# Tuning a nanobody against ferredoxin

The target is a bacterial ferredoxin.

Target sequence: MTHVVTANCQACRFTDCVTVCPVACFHGDEERLYIDPDVCVDCSACIPACPVGAIKEEFDLSGDEEEWIQINAEKASDLPVIRSKQPPLPTADARRSELGLN

Starting nanobody, numbered sequentially along the chain: EVQLVESGGGVVQPGGSLRLSCAASGSSVSRFNTAWYRQAPGKQRELVALILRTGFTYSADSVKGRFTISRVNAKDTVYLQMNSLRPEDTALYYCYMFNFTEEEDLEYWGQGTLVTVSS

Here is the predicted structure of the unmutated complex.
């Protein structure tokens, strides 16, 4: 079992989740984060840390979210580890409002 | 300079209890998320328990219901209460404190305290 960063992270990239990960399983590009499923220990600490609810356990994904399982695995292998809090994207507050999570 | 001092390890019979302590010198434990890891001979280091600054706690499935992590800010100490100990809990236990929300990454490891469960 692993955790997956889903669509809500797109254009947000708040990075609160990386600060609570004991194993540094998060990777990222300029737009969002991804979880390396081979490193994740399934502690779930990151789920409540995300302001936009982007992170879910693998078996809690809806059918239209299942593509994110493979995307996280593939992208994490090619991207740098993100260990520390970074500024959210300039679009993050607008995206959060679009999601109804302000 | 921040250093972690673990204590409380020792030899105990199966079914027994131990309480491990991890005290931070040079800083308050309230600044950190804290994890306990263990490493048995010939095995990889594994996460045992976690307590976040927010109070969120986690215990690995192998110890769930038996080990409890807690923090006492007034003593600058994080504890791991280990009950119903089994021979497979024999390992070197490490305290790990981290805070990646500061302007620089902060992480510290203790040197470990040995727990031996044998009859």
């Amino acid at each position: 079992m692993t955790h997956v960063v889903t669509a809500n992270c797109q254009a947000c990239r708040f990075t609160d989740c990386v600060t609570v990960c004991p194993v540094a399983c998060f990777h990222g590009d300029e737009e969002r984060l991804y979880i390396d499923p081979d490193v994740c220990v399934d502690c779930s600490a990151c789920i409540p840390a995300c302001p936009v609810g982007a992170i879910k356990e693998e078996f809690d994904l809806s059918g239209d979210e299942e593509e994110w399982i493979q995307i996280n695995a593939e992208k994490a292998s090619d991207l740098p580890v993100i260990r520390s809090k970074q500024p959210p994207l300039p679009t993050a507050d607008a995206r959060r409002s679009e999601l109804g999570l302000n | 300079e921040v250093q972690l001092v673990e204590s409380g390890g020792g030899v105990v019979q199966p079914g027994g209890s131990l309480r491990l302590s991890c005290a931070a010198s040079g800083s308050s434990v309230s600044r950190f998320n804290t994890a306990w890891y263990r490493q048995a001979p010939g095995k990889q280091r594994e996460l045992v328990a976690l307590i976040l600054r927010t109070g969120f706690t986690y215990s690995a499935d192998s110890v769930k219901g038996r080990f409890t992590i807690s923090r006492v800010n007034a003593k600058d100490t994080v504890y791991l209460q280990m009950n119903s100990l089994r021979p497979e809990d024999t390992a070197l236990y490490y305290c790990y404190m981290f805070n990646f929300t500061e302007e620089e990454d902060l992480e510290y490891w203790g040197q470990g305290t040995l727990v031996t469960v044998s009859s």

The structures and binding effects described here all come from computation, not from measurement.

## 1. N33Y and Y58R

The first mutant combines N33Y in CDR1 with Y58R in CDR2, and it is predicted to bind worse. In the starting nanobody, N33 hydrogen-bonds to the backbone of target T19, while Y58 rests against target C43. The mutant cannot be placed reliably, so its contacts are unknown. A bulky ring may be a poor substitute for a short amide reaching toward backbone. The starting design remains the running best.

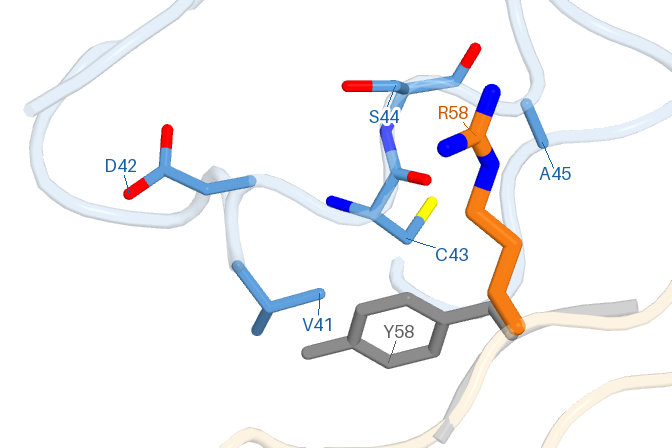
Y58R, overlaid on the earlier pose near target V41 to A45, with the old side chain gray, the new one orange and target residues blue. Here and below, any dashes link polar atoms that lie close in one sampled model; a bond that most other predictions lack is treated as absent in the text.

## 2. L50W and L52W

With L50W and L52W in CDR2, the modelled interface deteriorates. The two leucines cover target P22 and V20, respectively, and no dependable binding geometry emerges with tryptophans in their place. Both swaps keep the surface hydrophobic, so the likelier problem is too much bulk. Neither is kept.

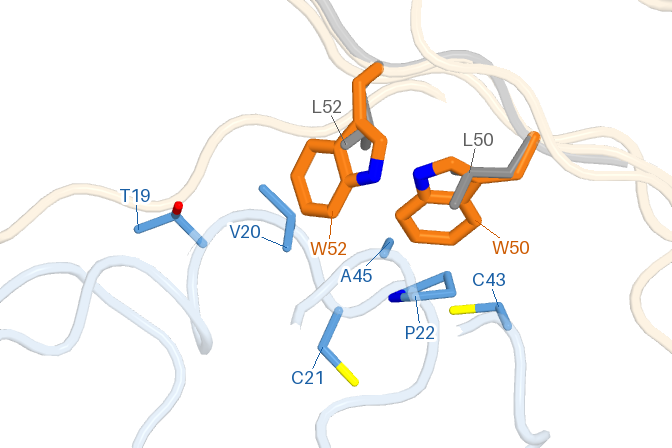
L50W and L52W, overlaid on the earlier pose beside target V20, P22, C43 and A45.

## 3. F100W and E107D

The CDR3 pair F100W and E107D is inferior by the score. F100 lies against target T19, R83 and S84 and shares a backbone hydrogen bond with K85, while binder E107 forms a salt bridge with target R83. The mutant's position is uncertain. A larger ring could crowd the loop, or the shorter acid could fall short of the arginine. The running best is unchanged.

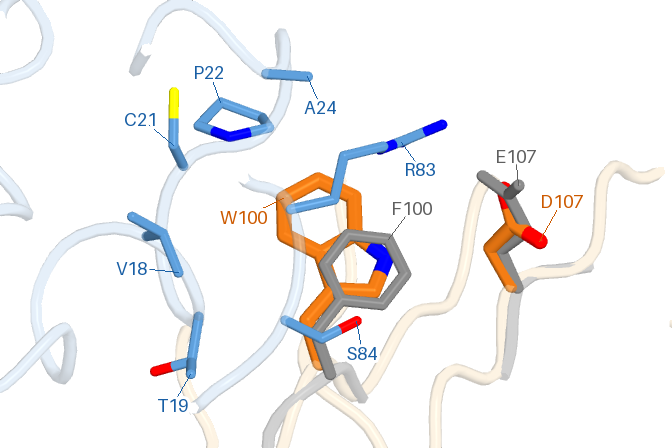
F100W and E107D, overlaid on the earlier pose near target T19, R83 and S84.

## 4. Y58K and E107Q

Together, Y58K and E107Q are predicted to destabilize the complex. Lysine removes the ring that meets target C43, and neutral glutamine cannot keep the salt bridge to target R83. Either loss could matter, but the model does not settle on a trustworthy arrangement. Both swaps are dropped.

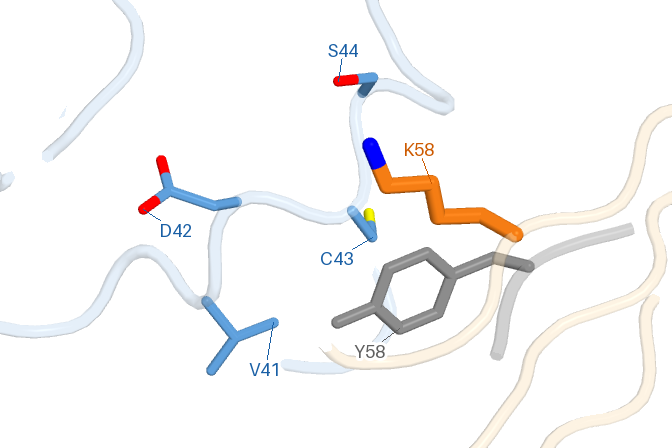
Y58K beside target V41, D42, C43 and S44.

## 5. F56Y and N99L

Swapping in F56Y in CDR2 and N99L in CDR3 improves the modelled interface. Y56 keeps the phenylalanine's contact with target A45 and adds a hydrogen bond to the backbone of target C43. That plausibly explains the gain, since a hydroxyl can reach a polar partner without sacrificing the ring.

Binder position 99 has no lasting target contact before or after, although an indirect effect is possible. Binder F100 loses its backbone bond to target K85. This mutant becomes the running best.

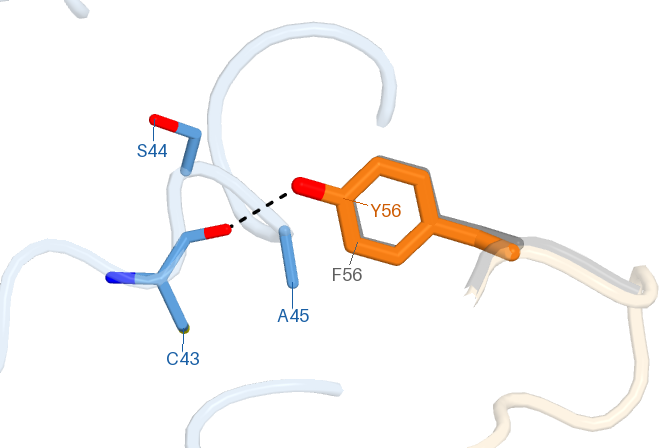
F56Y next to target C43, S44 and A45.

## 6. Y58W and F98N

The mutant carrying Y58W and F98N is predicted to bind far worse. In the running best, Y58 touches target C43 and hydrogen-bonds to the backbone of V41, while F98 in CDR3 covers target V20, C21 and P22. No reliable placement is found for the mutant. A small polar asparagine probably covers that nonpolar patch poorly, and tryptophan may not fit where tyrosine does. The pair is discarded.

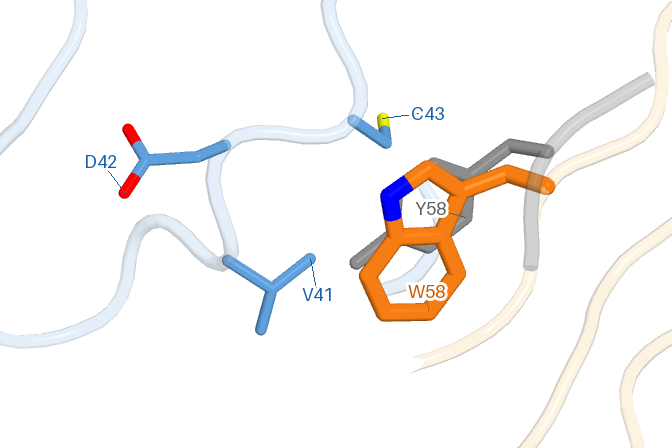
Y58W alongside target V41, D42 and C43.

## 7. L50F and Y58F

L50F with Y58F makes the modelled interface deteriorate sharply. The first swap enlarges the side chain on target P22, and the second deletes the hydroxyl available to the backbone of target V41. With the mutant's pose in doubt, crowding and a lost hydrogen bond are both only candidate explanations. The running best stands.

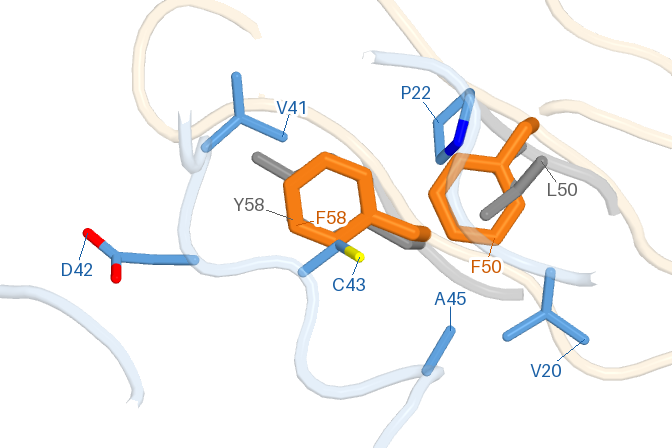
L50F and Y58F among target V20, P22, V41, D42, C43 and A45.

## 8. F98W and F100I

Two CDR3 swaps, F98W and F100I, are predicted to stabilize the complex. W98 still covers target V20 and P22, and it gains a hydrogen bond to the backbone of T19. Tryptophan offers both a broad nonpolar face and an NH donor, which seems to suit a hydrophobic patch edged by backbone.

Binder F100 by now touches only target T19, whereas I100 reaches T19, S84 and K85. Either swap could supply the gain, and both enter the running best.

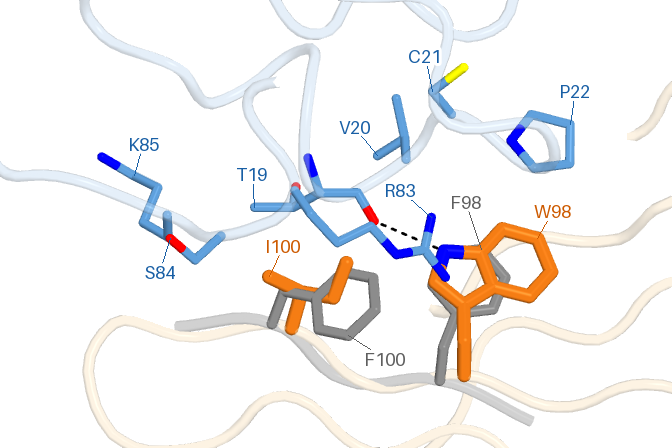
F98W and F100I with target T19 to P22 and R83 to K85.

## 9. L52V and E102Y

The combination of L52V and E102Y is superior by the score. The smaller V52 preserves the contact with target V20. In CDR3, E102 meets only target K85, but Y102 extends along K85, Q86 and P87. Aromatic rings often sit well against proline and the carbon chain of lysine, which may be the advantage here. Binder Y56 also picks up target S44, and both swaps are carried forward.

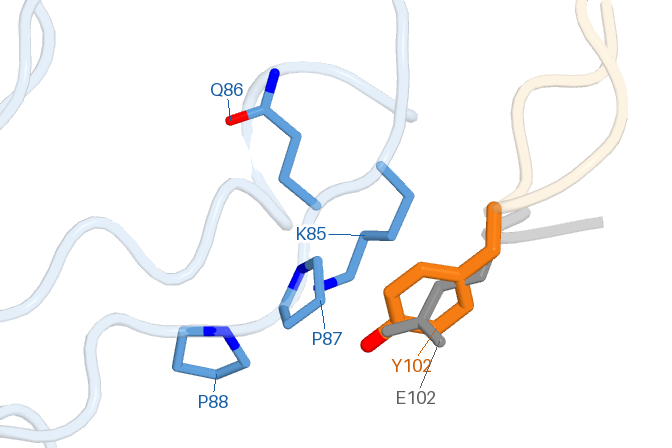
E102Y beside target K85, Q86, P87 and P88.

## 10. Y58F and W98K

Pairing Y58F with W98K gives a mutant predicted to bind much worse. In the running best, W98 spans target V20, C21 and P22, with its hydrogen bond now going to the C21 backbone. Binder Y58 simply leans on target C43.

The mutant has no convincing docked position. Putting a charged, flexible lysine on a nonpolar patch is the stronger suspect, though Y58F also appears in unsuccessful mutant 7. Neither swap is retained.

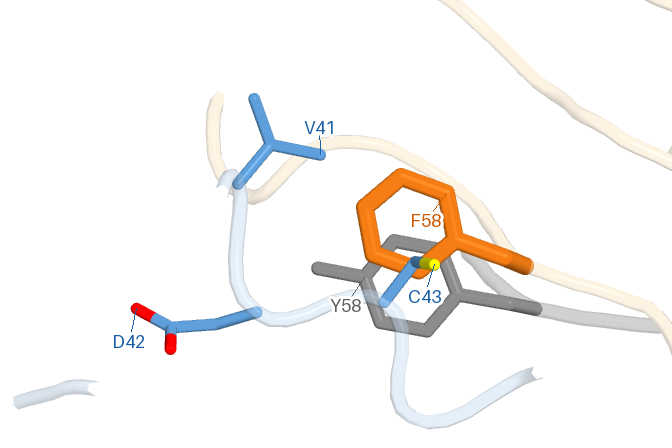
Y58F near target V41, D42 and C43.

## 11. V52I and Y102E

With V52I and Y102E, predicted binding is about the same. I52 keeps target V20 and adds A45, while E102 holds on to target K85 and P87 but lets go of Q86. A gain and a loss may cancel, or both positions may tolerate these swaps. Either way, tyrosine at binder position 102 does not look indispensable. The running best keeps V52 and Y102.

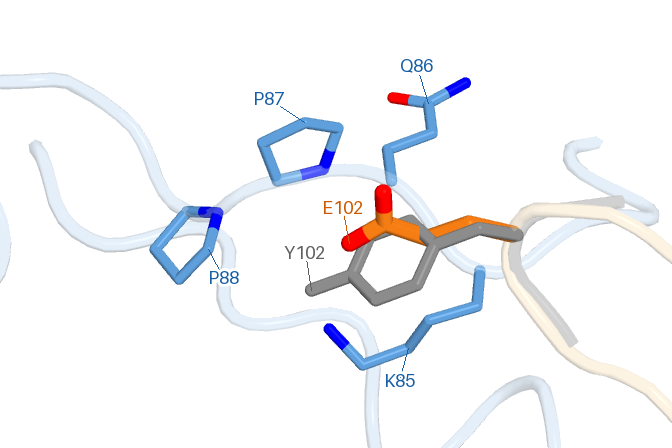
Y102E facing target K85, Q86, P87 and P88.

## 12. R53S and D105E

The modelled interface improves with R53S in CDR2 and D105E in CDR3. Neither arginine nor serine at position 53 engages the target consistently. D105 has a salt bridge with target R83 in the running best, and E105 trades it for contact with target S84. Binder I100 regains a contact with target K85 that had lapsed.

These changes do not clearly explain the result, but they suggest that this salt bridge is dispensable. The mutant takes over as the running best.

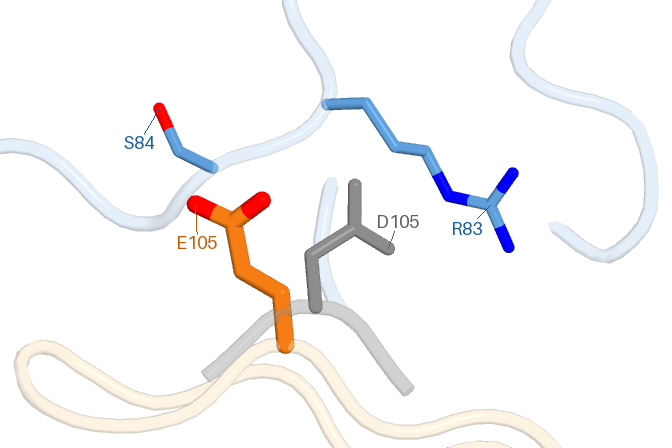
D105E next to target R83 and S84.

## 13. V52N and E105L

V52N and E105L are predicted to destabilize the complex severely. Valine gives target V20 a nonpolar partner, and E105 lies against the polar target S84. The swaps reverse the character of both side chains, so either could be a mismatch. The pose is too uncertain to tell which, and both are rejected.

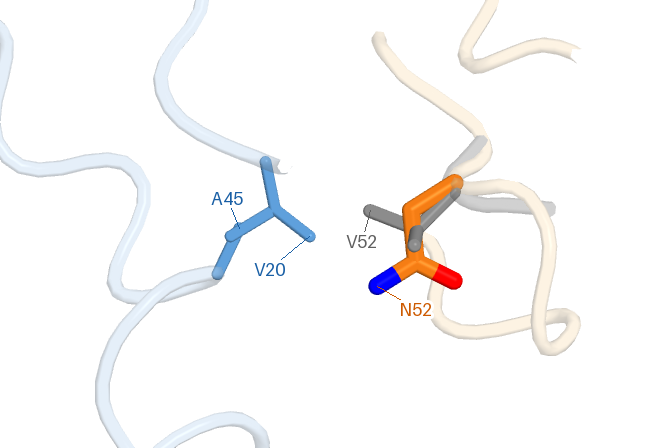
V52N, overlaid on the earlier pose near target V20 and A45.

## 14. Y58V and Y102N

Replacing two tyrosines through Y58V and Y102N is far inferior by the score. V58 retains target C43 and reaches A45, but loses the tyrosine's contact with D42. N102 only grazes target K85, giving up Q86 and P87.

Binder L50 gains target A45, but Y56 loses both its bond to target C43 and its contact with S44, and I100 leaves target K85. Shrinking the two side chains seems to loosen their neighbours too. The running best keeps both tyrosines.

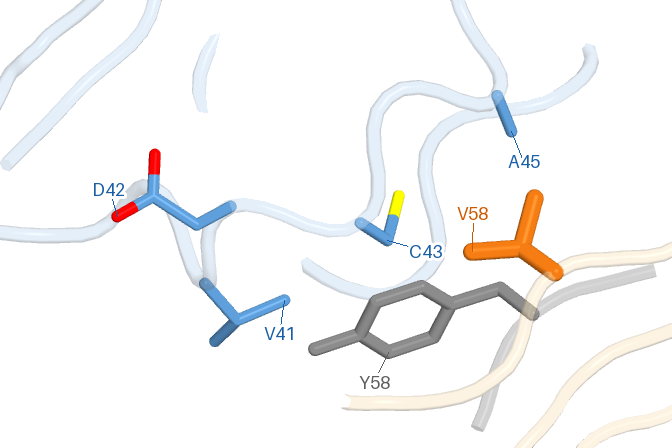
Y58V among target V41, D42, C43 and A45.

## 15. I100T and T101W

The adjacent CDR3 swaps I100T and T101W are predicted to bind far worse. I100 lies against target T19, S84 and K85. T100 keeps the S84 contact and hydrogen-bonds to the backbones of R83 and K85. Binder T101 hardly reaches target K85, whereas W101 contacts both T19 and K85. Binder Y102 also gains backbone hydrogen bonds with target S84 and K85.

The contacts do not account for the decline, which shows that extra hydrogen bonds need not mean a better prediction. The running best is retained.

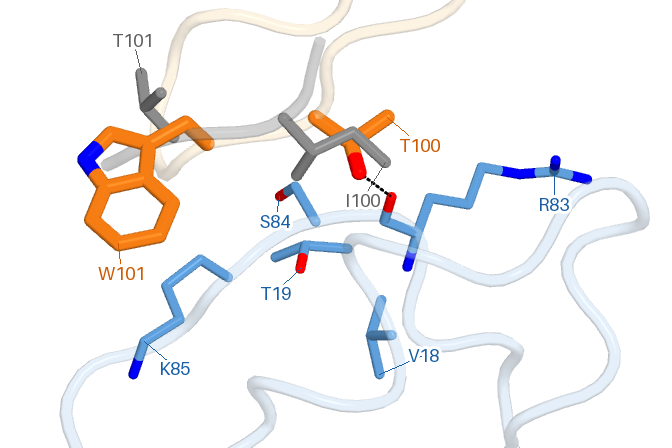
I100T and T101W near target V18, T19, R83, S84 and K85.

## 16. W98E and E107Q

Under W98E and E107Q, the modelled interface deteriorates greatly. W98 covers target V20, C21 and P22 and bonds to the T19 backbone, while binder E107 now only brushes target R83. The mutant cannot be positioned with confidence. Losing the tryptophan is the likelier cause, in line with the poor showing of asparagine and lysine there, although each comes with a second swap. Neither change is adopted.

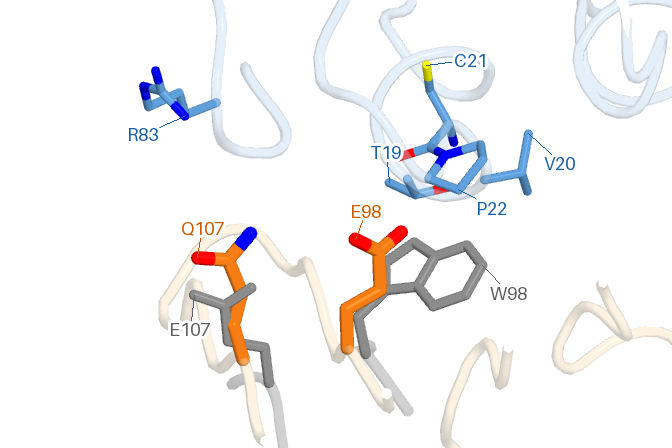
W98E and E107Q with target T19, V20, C21, P22 and R83.

## 17. V52L and Y96L

The mutant with V52L and Y96L is inferior by the score. L52 contacts target V20 just as valine does. Y96, at the base of CDR3, has only a marginal contact with target P22, and L96 has no persistent one. Such small differences do not explain the outcome, though Y96 might help support the loop. The running best stays in place.

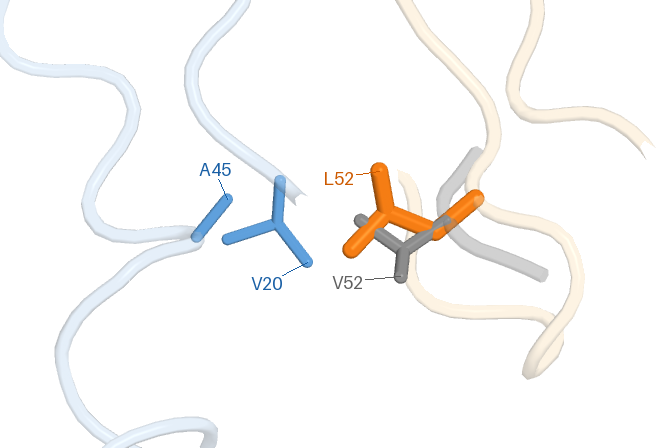
V52L beside target V20 and A45.

## 18. Y56R and Y58T

Y56R together with Y58T is predicted to bind worse. Y56 hydrogen-bonds to the backbone of target C43 and lies across S44, A45 and P48, but R56 retains only P48. T58 touches target C43 and bonds to its backbone while losing D42, and binder L50 gains target A45. The new contacts apparently fail to replace the coverage of two rings, and the swaps are set aside.

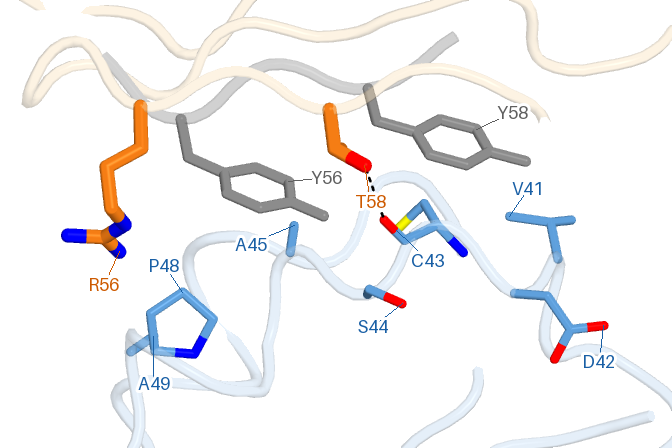
Y56R and Y58T with target V41 to A45, P48 and A49.

## The best design and what the target wants

Mutant 12 is the best overall, carrying L52V, R53S, F56Y, F98W, N99L, F100I, E102Y and D105E. It is predicted to bind far better than the starting nanobody, with moderate confidence in the modelled interface.

Final sequence: EVQLVESGGGVVQPGGSLRLSCAASGSSVSRFNTAWYRQAPGKQRELVALIVSTGYTYSADSVKGRFTISRVNAKDTVYLQMNSLRPEDTALYYCYMWLITYEEELEYWGQGTLVTVSS

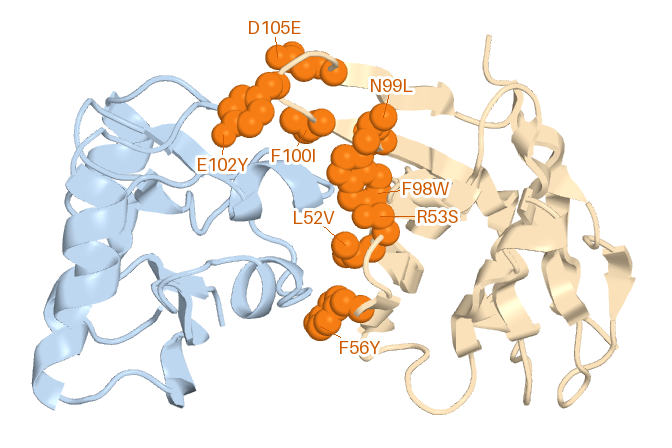
The final complex, with the target pale blue, the binder pale orange and the side chains that differ from the start shown as orange spheres.

Because every mutant carries two swaps, preferences at single positions are inferences. Over target T19 to P22, the predictions favor a large aromatic at binder position 98, preferably tryptophan, flanked by leucine at 50 and valine or isoleucine at 52. Binder N33 and framework Y37 supply hydrogen bonds to the backbones of target T19 and P22.

Along target D42 to P48, they favor tyrosines at binder positions 56 and 58. Y56 combines ring contact with a backbone hydrogen bond, and every mutant that replaces Y58 fares worse. Along target S84 to P87, they favor isoleucine at binder position 100, tyrosine or possibly glutamate at 102, and glutamate at 105.

The predictions argue against charged or small polar residues at binder position 98, aromatic bulk at 50 and 52, and asparagine at 52 or 102. Close nonpolar coverage with a few backbone hydrogen bonds appears to matter more than salt bridges to target R83 or hydrogen bonds added for their own sake.